Mutations in a minibinder against a Chloroflexota transposase

The target was an IS200/IS605 family transposase from a Chloroflexota bacterium.

Target sequence: MGNERVYGHVTFHPYQRSEALWEEVEDYFYELAADVATRLGFEIIEMVAMPDHVHLLLCMPPWLKVVDVIGQIKGYSARRILQGYPELRGDMKSPGFWAAGYHFVRHTEASLPKVLRYIETQKARGGLE

Starting binder sequence: RRRRRPDFRRRRRLLRLAIRLFFRALRNGASSRDFEAILAFLYSAGYRRVFRSFRRAYLRRLR

The predicted pose of the binder on its target:
């Protein structure tokens, strides 16, 4: 009643939709996103990184603001990725790894199975799994 | 370099699964054995950042 969780599906992409999320960078992003989740206290129900964008299905307590959660994921991961893979800076003219903005759709617990299946098929459709 | 696609696909699937299971375990109150199995995998697979992060979250839960 007072502790309703917020479920949402978020997508965002690297600056200029670069295919920067490949191989080691993809794995590193997963670790970094999980790190943010434990620090802020939200759950990652599922996540998939394609070379040029990410999907995350999140569950967060109602006192966390979506803009703050996504801002922390993007900000933290951008700093660490560019520190660990400085060669990516040569391909980007922005000070950030991610393009500005994101797409967020709120969901209910009842709609989660369909959304989870959709996200999982993104990786299979791209032939990256 | 020395990367091979099948090894990276399997490794990525297992990492994503471990992360899903960890957060599910936090939500549902899983046994210590379940948490420790996830942590052991992350440690042996070399995922040092997420291992440290998850270990800290797990230890906070025990207190």
């Amino acid at each position: 009643m007072g502790n309703e969780r917020v479920y949402g599906h978020v997508t965002f992409h690297p600056y200029q939709r670069s295919e920067a999320l490949w191989e080691e960078v993809e794995d590193y992003f997963y670790e970094l996103a999980a790190d943010v989740a434990t620090r802020l206290g939200f759950e990652i129900i599922e996540m998939v990184a394609m070379p040029d964008h990410v999907h995350l299905l999140l569950c967060m307590p109602p006192w966390l603001k979506v803009v703050d959660v996504i801002g922390q994921i993007k900000g933290y991961s951008a700093r660490r990725i560019l520190q660990g893979y400085p060669e990516l800076r040569g391909d980007m003219k922005s000070p950030g790894f991610w393009a500005a903005g994101y797409h967020f759709v709120r969901h209910t617990e009842a709609s989660l199975p369909k959304v989870l299946r959709y996200i999982e098929t993104q990786k299979a459709r791209g032939g990256l799994e | 370099r020395r990367r091979r696609r099948p090894d990276f696909r399997r490794r990525r699937r297992l990492l994503r699964l471990a992360i899903r299971l960890f957060f599910r375990a936090l939500r549902n109150g899983a046994s210590s054995r379940d948490f420790e199995a996830i942590l052991a995998f992350l440690y042996s697979a070399g995922y040092r950042r997420v291992f440290r992060s998850f270990r800290r979250a797990y230890l906070r839960r025990l207190r």

All structures and binding outcomes below were predicted by computer, and none was measured.

In step 1, the binder variant Tyr47 to Trp with Ser53 to Phe was annotated as strongly affinity-lowering in the prediction. Tyr47 had rested against target Glu31, and Ser53 had hydrogen-bonded to target Asp35 and Thr38. The variant could not be placed reliably, perhaps because the larger rings crowded these sites.

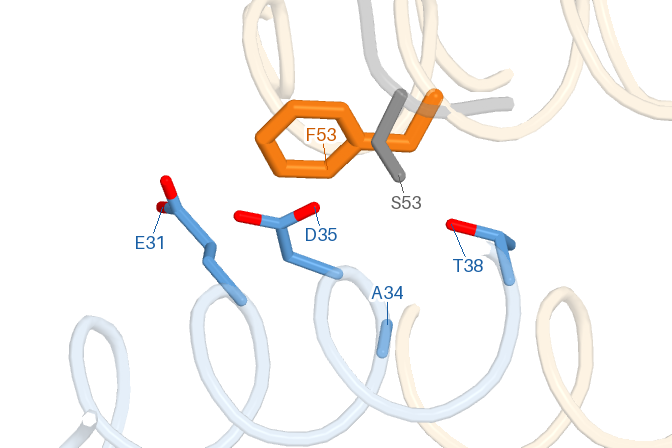
Ser53 to Phe near target Asp35 and Thr38, with the old side chain gray, the new one orange and target residues blue. In every panel, a dashed line is a polar contact in that particular model; the text follows the consensus of the predictions, so the two can differ.

In step 2, with Arg3 to His and Phe22 to Trp, affinity was expected to fall. His3 only grazed target Glu23 and Glu24, and Trp22 lost a faint contact with target Thr38. Binder Phe23 lost target Ala34 and binder Ala57 lost target Thr38, suggesting an indirect disturbance.

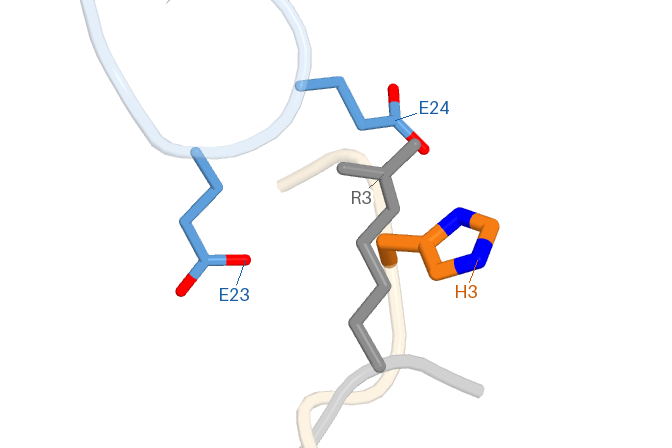
Arg3 to His near target Glu23 and Glu24.

Step 3, Arg9 to Asn with Phe23 to Ile, gave a large loss in computed affinity. Arg9 had hydrogen-bonded to the backbone of target Glu129, while Phe23 had covered target Ala34, Ala37, Thr38, Glu43 and Ile44. No dependable complex emerged, possibly because the shorter replacements could not reach these partners.

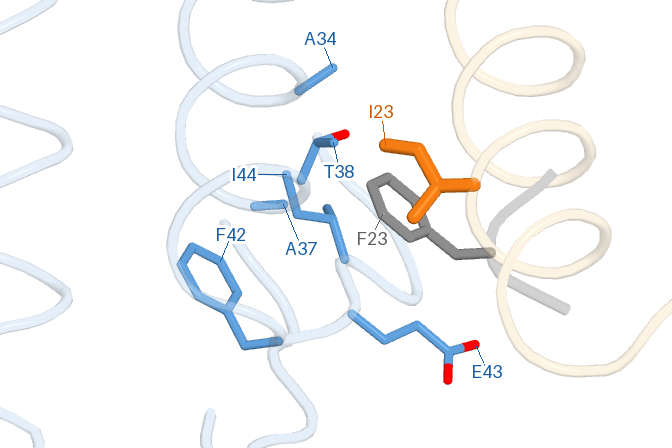
Phe23 to Ile near target Ala34, Ala37, Thr38 and Ile44.

The step 4 variant, Tyr47 to Phe, Arg49 to His and Arg61 to Ser, was predicted to gain affinity and became the running best. Phe47 lay against target Asp27 as well as Glu31. His49 replaced a salt bridge to target Asp35 with a hydrogen bond, kept the bonds to target Glu31 and Tyr76, and removed a positive charge near target Arg80. Relief of that repulsion may have helped, although no mutation was tested alone. Position 61 made no lasting contact in either form.

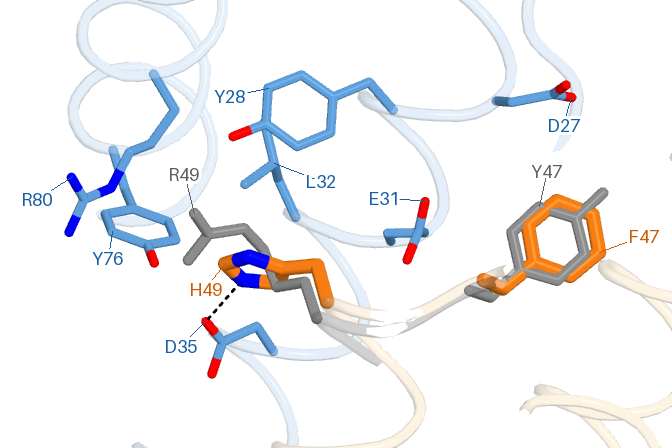
Arg49 to His and Tyr47 to Phe near target Asp27, Glu31, Asp35, Tyr76 and Arg80.

In step 5, Phe8 to Arg with Ser53 to Val was annotated as affinity-enhancing in the prediction, and both were carried forward. Where Phe8 had just brushed target Glu23, Arg8 formed salt bridges to it and to target Glu24. Val53 gave up a hydrogen bond to target Asp35 but packed against both that residue and target Thr38. Charge pairing and a snugger fit were both plausible contributors.

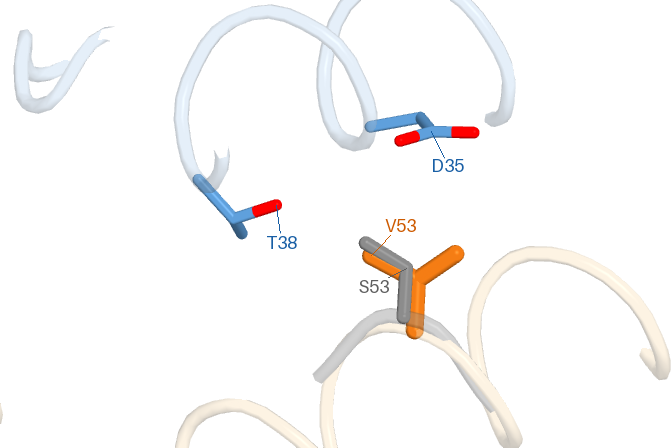
Ser53 to Val near target Asp35 and Thr38.

In step 6, with Leu15 to Phe, Arg20 to Met, Phe47 to Tyr and Val50 to Pro, affinity was expected to fall sharply. The binding mode became uncertain. Leu15 had contacted target Asp27 and Tyr30, and Tyr47 merely restored the starting residue. Met20 could not keep the salt bridges to target Glu46 and Glu120, and proline lacks the amide hydrogen with which Val50 probably bonded to target Glu31.

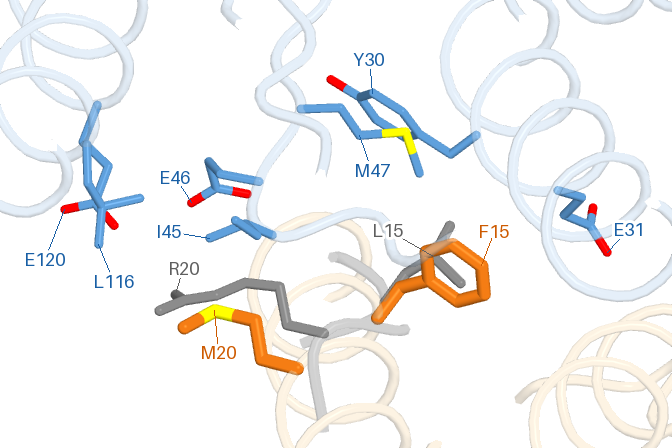
Arg20 to Met and Leu15 to Phe, overlaid on the earlier pose, near target Tyr30, Glu46 and Glu120.

Step 7, Phe23 to Gln, Ala25 to Leu and Arg33 to Glu, gave a loss in computed affinity. Gln23 exchanged the ring's broad packing for a hydrogen bond to the backbone of target Ile44, keeping contact with target Glu43. Positions 25 and 33 stayed off the interface, while binder Phe54 and Ala57 both lost target Thr38.

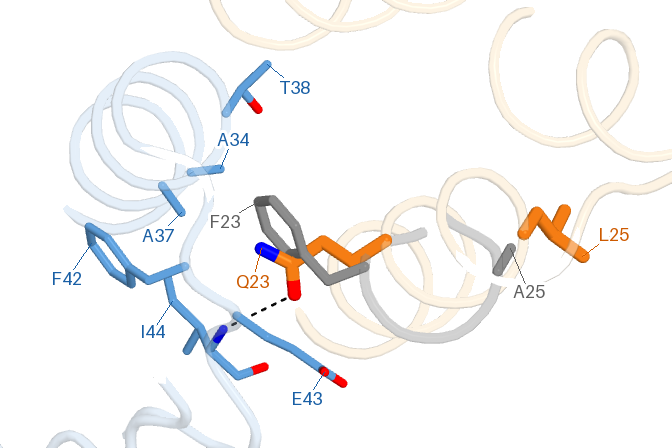
Phe23 to Gln and Ala25 to Leu, with target Thr38, Glu43 and Ile44.

The step 8 variant, Arg4 to Thr, Asp7 to Glu, Phe23 to Gln and Leu26 to Arg, was predicted to gain affinity and became the running best. Gln23 again bonded to the backbone of target Ile44, Arg26 lightly touched target Thr38, and positions 4 and 7 had no steady partner. Since Gln23 appeared in both a loss and a gain, the accompanying mutations evidently mattered, though the contacts did not show how.

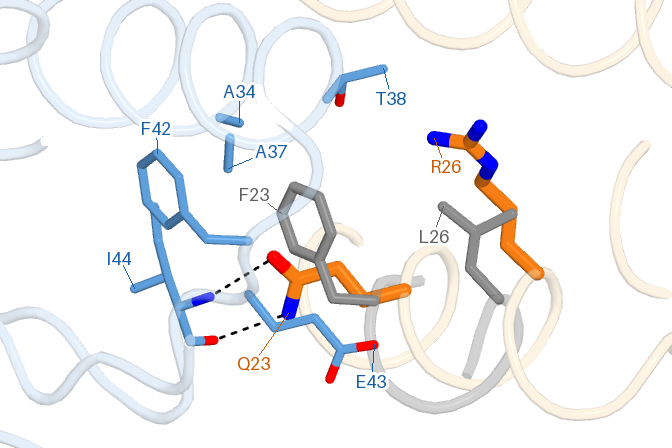
Phe23 to Gln and Leu26 to Arg near target Thr38, Glu43 and Ile44.

In step 9, Arg8 to Met with Arg12 to Tyr was annotated as strongly affinity-lowering in the prediction. Arg8 had paired with target Glu23, and Arg12 with target Glu23, Glu26 and Asp27. Neutral replacements could not form these salt bridges, which may explain why no reliable complex was found.

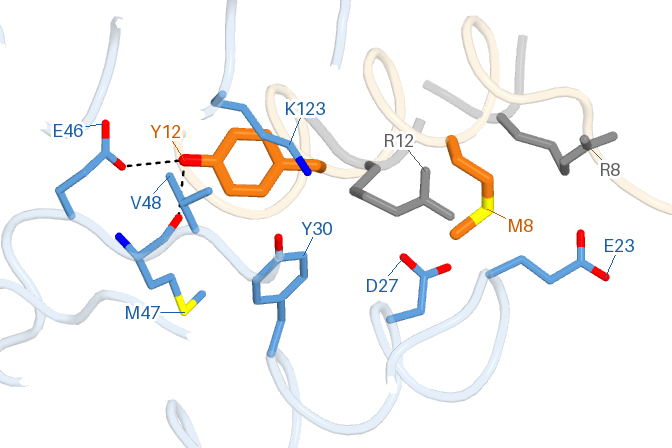
Arg12 to Tyr and Arg8 to Met near target Glu23, Asp27 and Tyr30.

In step 10, with Arg9 to Ala and Val53 to Ala, affinity was expected to fall steeply. Ala9 still touched target Glu129 but lost the hydrogen bond to its backbone and the packing on target Leu128. Ala53 kept target Asp35 but no longer reached target Thr38. Binder Ile19 and Phe47 also lost contacts, so the truncations may have loosened the wider interface.

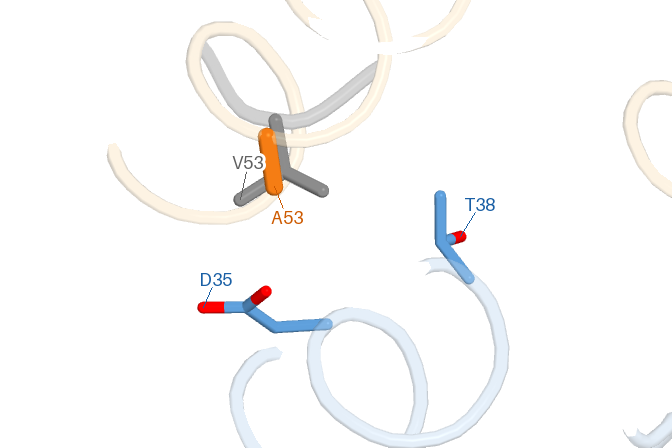
Val53 to Ala near target Asp35 and Thr38.

Step 11, Ile19 to Leu, Gln23 to Val and Arg26 to Leu, gave a large loss in computed affinity. The variant had no well-defined placement. Ile19 had fitted against target Ala34 and Met47, where leucine's different branching may have suited less, and Val23 had no side-chain donor for the backbone of target Ile44. Leu26 restored the starting residue.

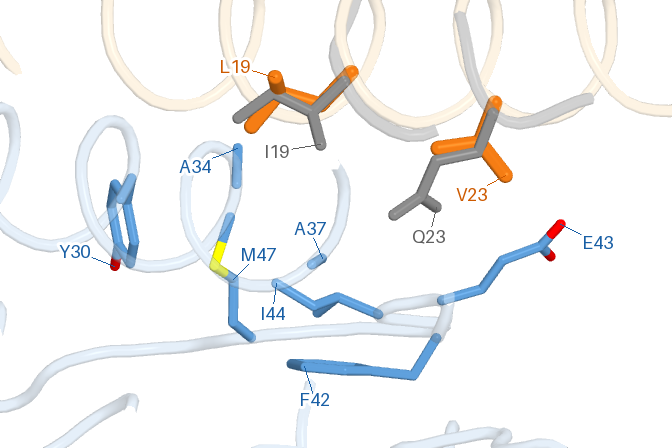
Gln23 to Val and Ile19 to Leu, overlaid on the earlier pose, near target Ala34, Ile44 and Met47.

The step 12 variant, Arg11 to Tyr, Arg48 to His, His49 to Tyr and Phe54 to Val, was predicted to lose much of its affinity. Its position on the target was unresolved. Tyr11 removed a salt bridge to target Asp27, whereas Arg48 had been peripheral. Tyr49 may have fitted poorly among target Tyr28, Glu31, Leu32 and Asp35, and Val54 may have fallen short of target Ala34.

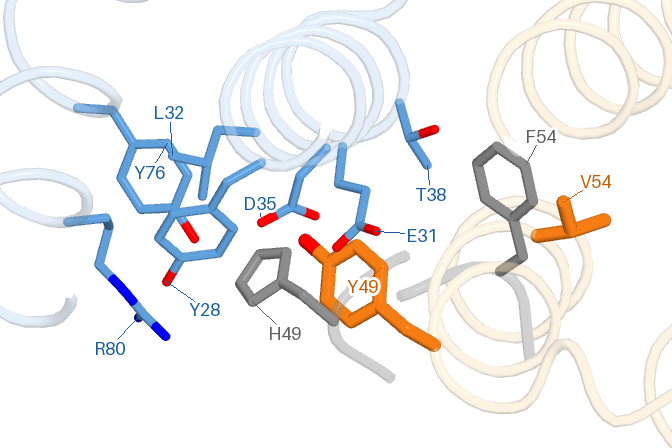
His49 to Tyr and Phe54 to Val near target Tyr28, Glu31, Leu32 and Asp35.

In step 13, Leu15 to His, Phe47 to Asn, Phe54 to Glu and Ala57 to Tyr were together annotated as strongly affinity-lowering in the prediction. No trustworthy complex resulted. Three nonpolar residues that had packed against target Tyr30, Asp27, Glu31 and Ala34 became polar, and Glu54 brought negative charge to an acidic surface. Tyr57 added bulk near target Thr38. Any of these could have contributed.

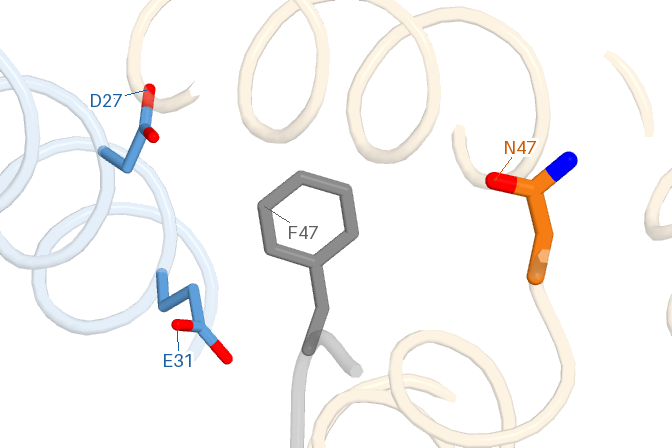
Phe47 to Asn, overlaid on the earlier pose, near target Asp27 and Glu31.

In step 14, with Arg8 to Pro, Arg12 to Gln, Arg48 to Trp and Phe54 to Met, affinity was expected to drop sharply. The binder could not be positioned with confidence. As in step 9, both arginines facing target Glu23 were gone, and Pro8 may also have distorted the first helix. The effects of Trp48 near target Glu31 and Met54 near target Ala34 could not be separated.

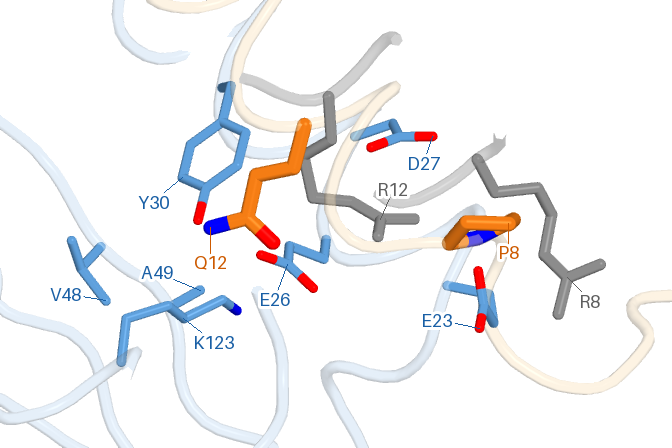
Arg12 to Gln and Arg8 to Pro, overlaid on the earlier pose, near target Glu23, Glu26 and Asp27.

Step 15, Arg8 to Lys, Gln23 to Arg, Val50 to Ile and Phe54 to Leu, gave a large loss in computed affinity. Three mutations were conservative, yet no clear binding mode remained. Arg23 may have been too long to reproduce the bond to target Ile44, or small shape changes against target Glu23, Glu31 and Ala34 may have added up.

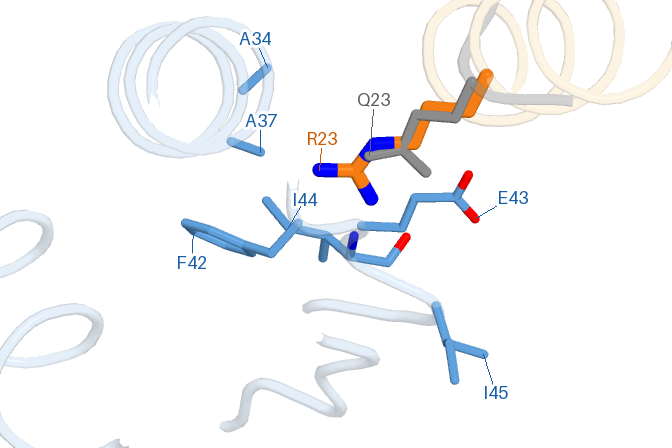
Gln23 to Arg, overlaid on the earlier pose, near target Glu43 and Ile44.

The step 16 variant, Arg11 to Glu, Arg27 to Ala and Ala57 to Thr, was predicted to lose a great deal of affinity. Arg11 and Arg27 had formed salt bridges with target Asp27 and Glu43, respectively, while Ala57 had only skimmed target Thr38. Removing both bridges and setting like charges together probably explained the lack of a credible complex.

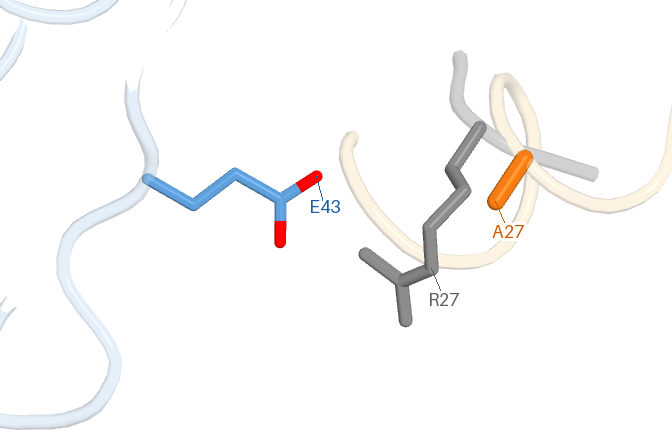
Arg27 to Ala, overlaid on the earlier pose, near target Glu43.

The best design overall came from step 8 and combined the mutations of steps 4, 5 and 8. It had a confidently modelled interface and was predicted to bind far better than the starting binder.

Final binder sequence: RRRTRPERRRRRRLLRLAIRLFQRARRNGASSRDFEAILAFLYSAGFRHVFRVFRRAYLRSLR

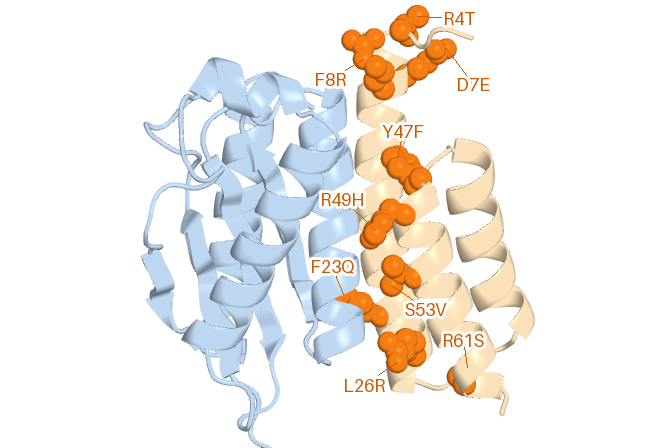
The final complex, with the target pale blue, the binder pale orange and side chains differing from the start as orange spheres.

The predictions favored a positively charged first helix against this acidic target. Binder Arg8, Arg11 and Arg12 met target Glu23, Glu26 and Asp27, Arg16 and Arg20 met target Glu46, and Arg27 met target Glu43. Binder Arg9 and Gln23 bonded to the target backbone at Glu129 and Ile44, although glutamine's advantage over phenylalanine was not established. Nonpolar packing came from binder Leu15 and Ile19 against target Tyr30, Ala34 and Met47, and from Phe47, Val50, Val53 and Phe54 along the target helix from Asp27 to Thr38. Binder position 49 appeared to suit histidine, a hydrogen-bonding residue with little charge near target Arg80, and position 53 a mid-sized side chain such as valine.

The predictions disfavored variants that removed interface arginines, introduced acidic or polar residues at the packing positions, placed proline at 8 or 50, or put larger rings at 47, 49 or 53. Because every step combined mutations, these preferences remained inferences.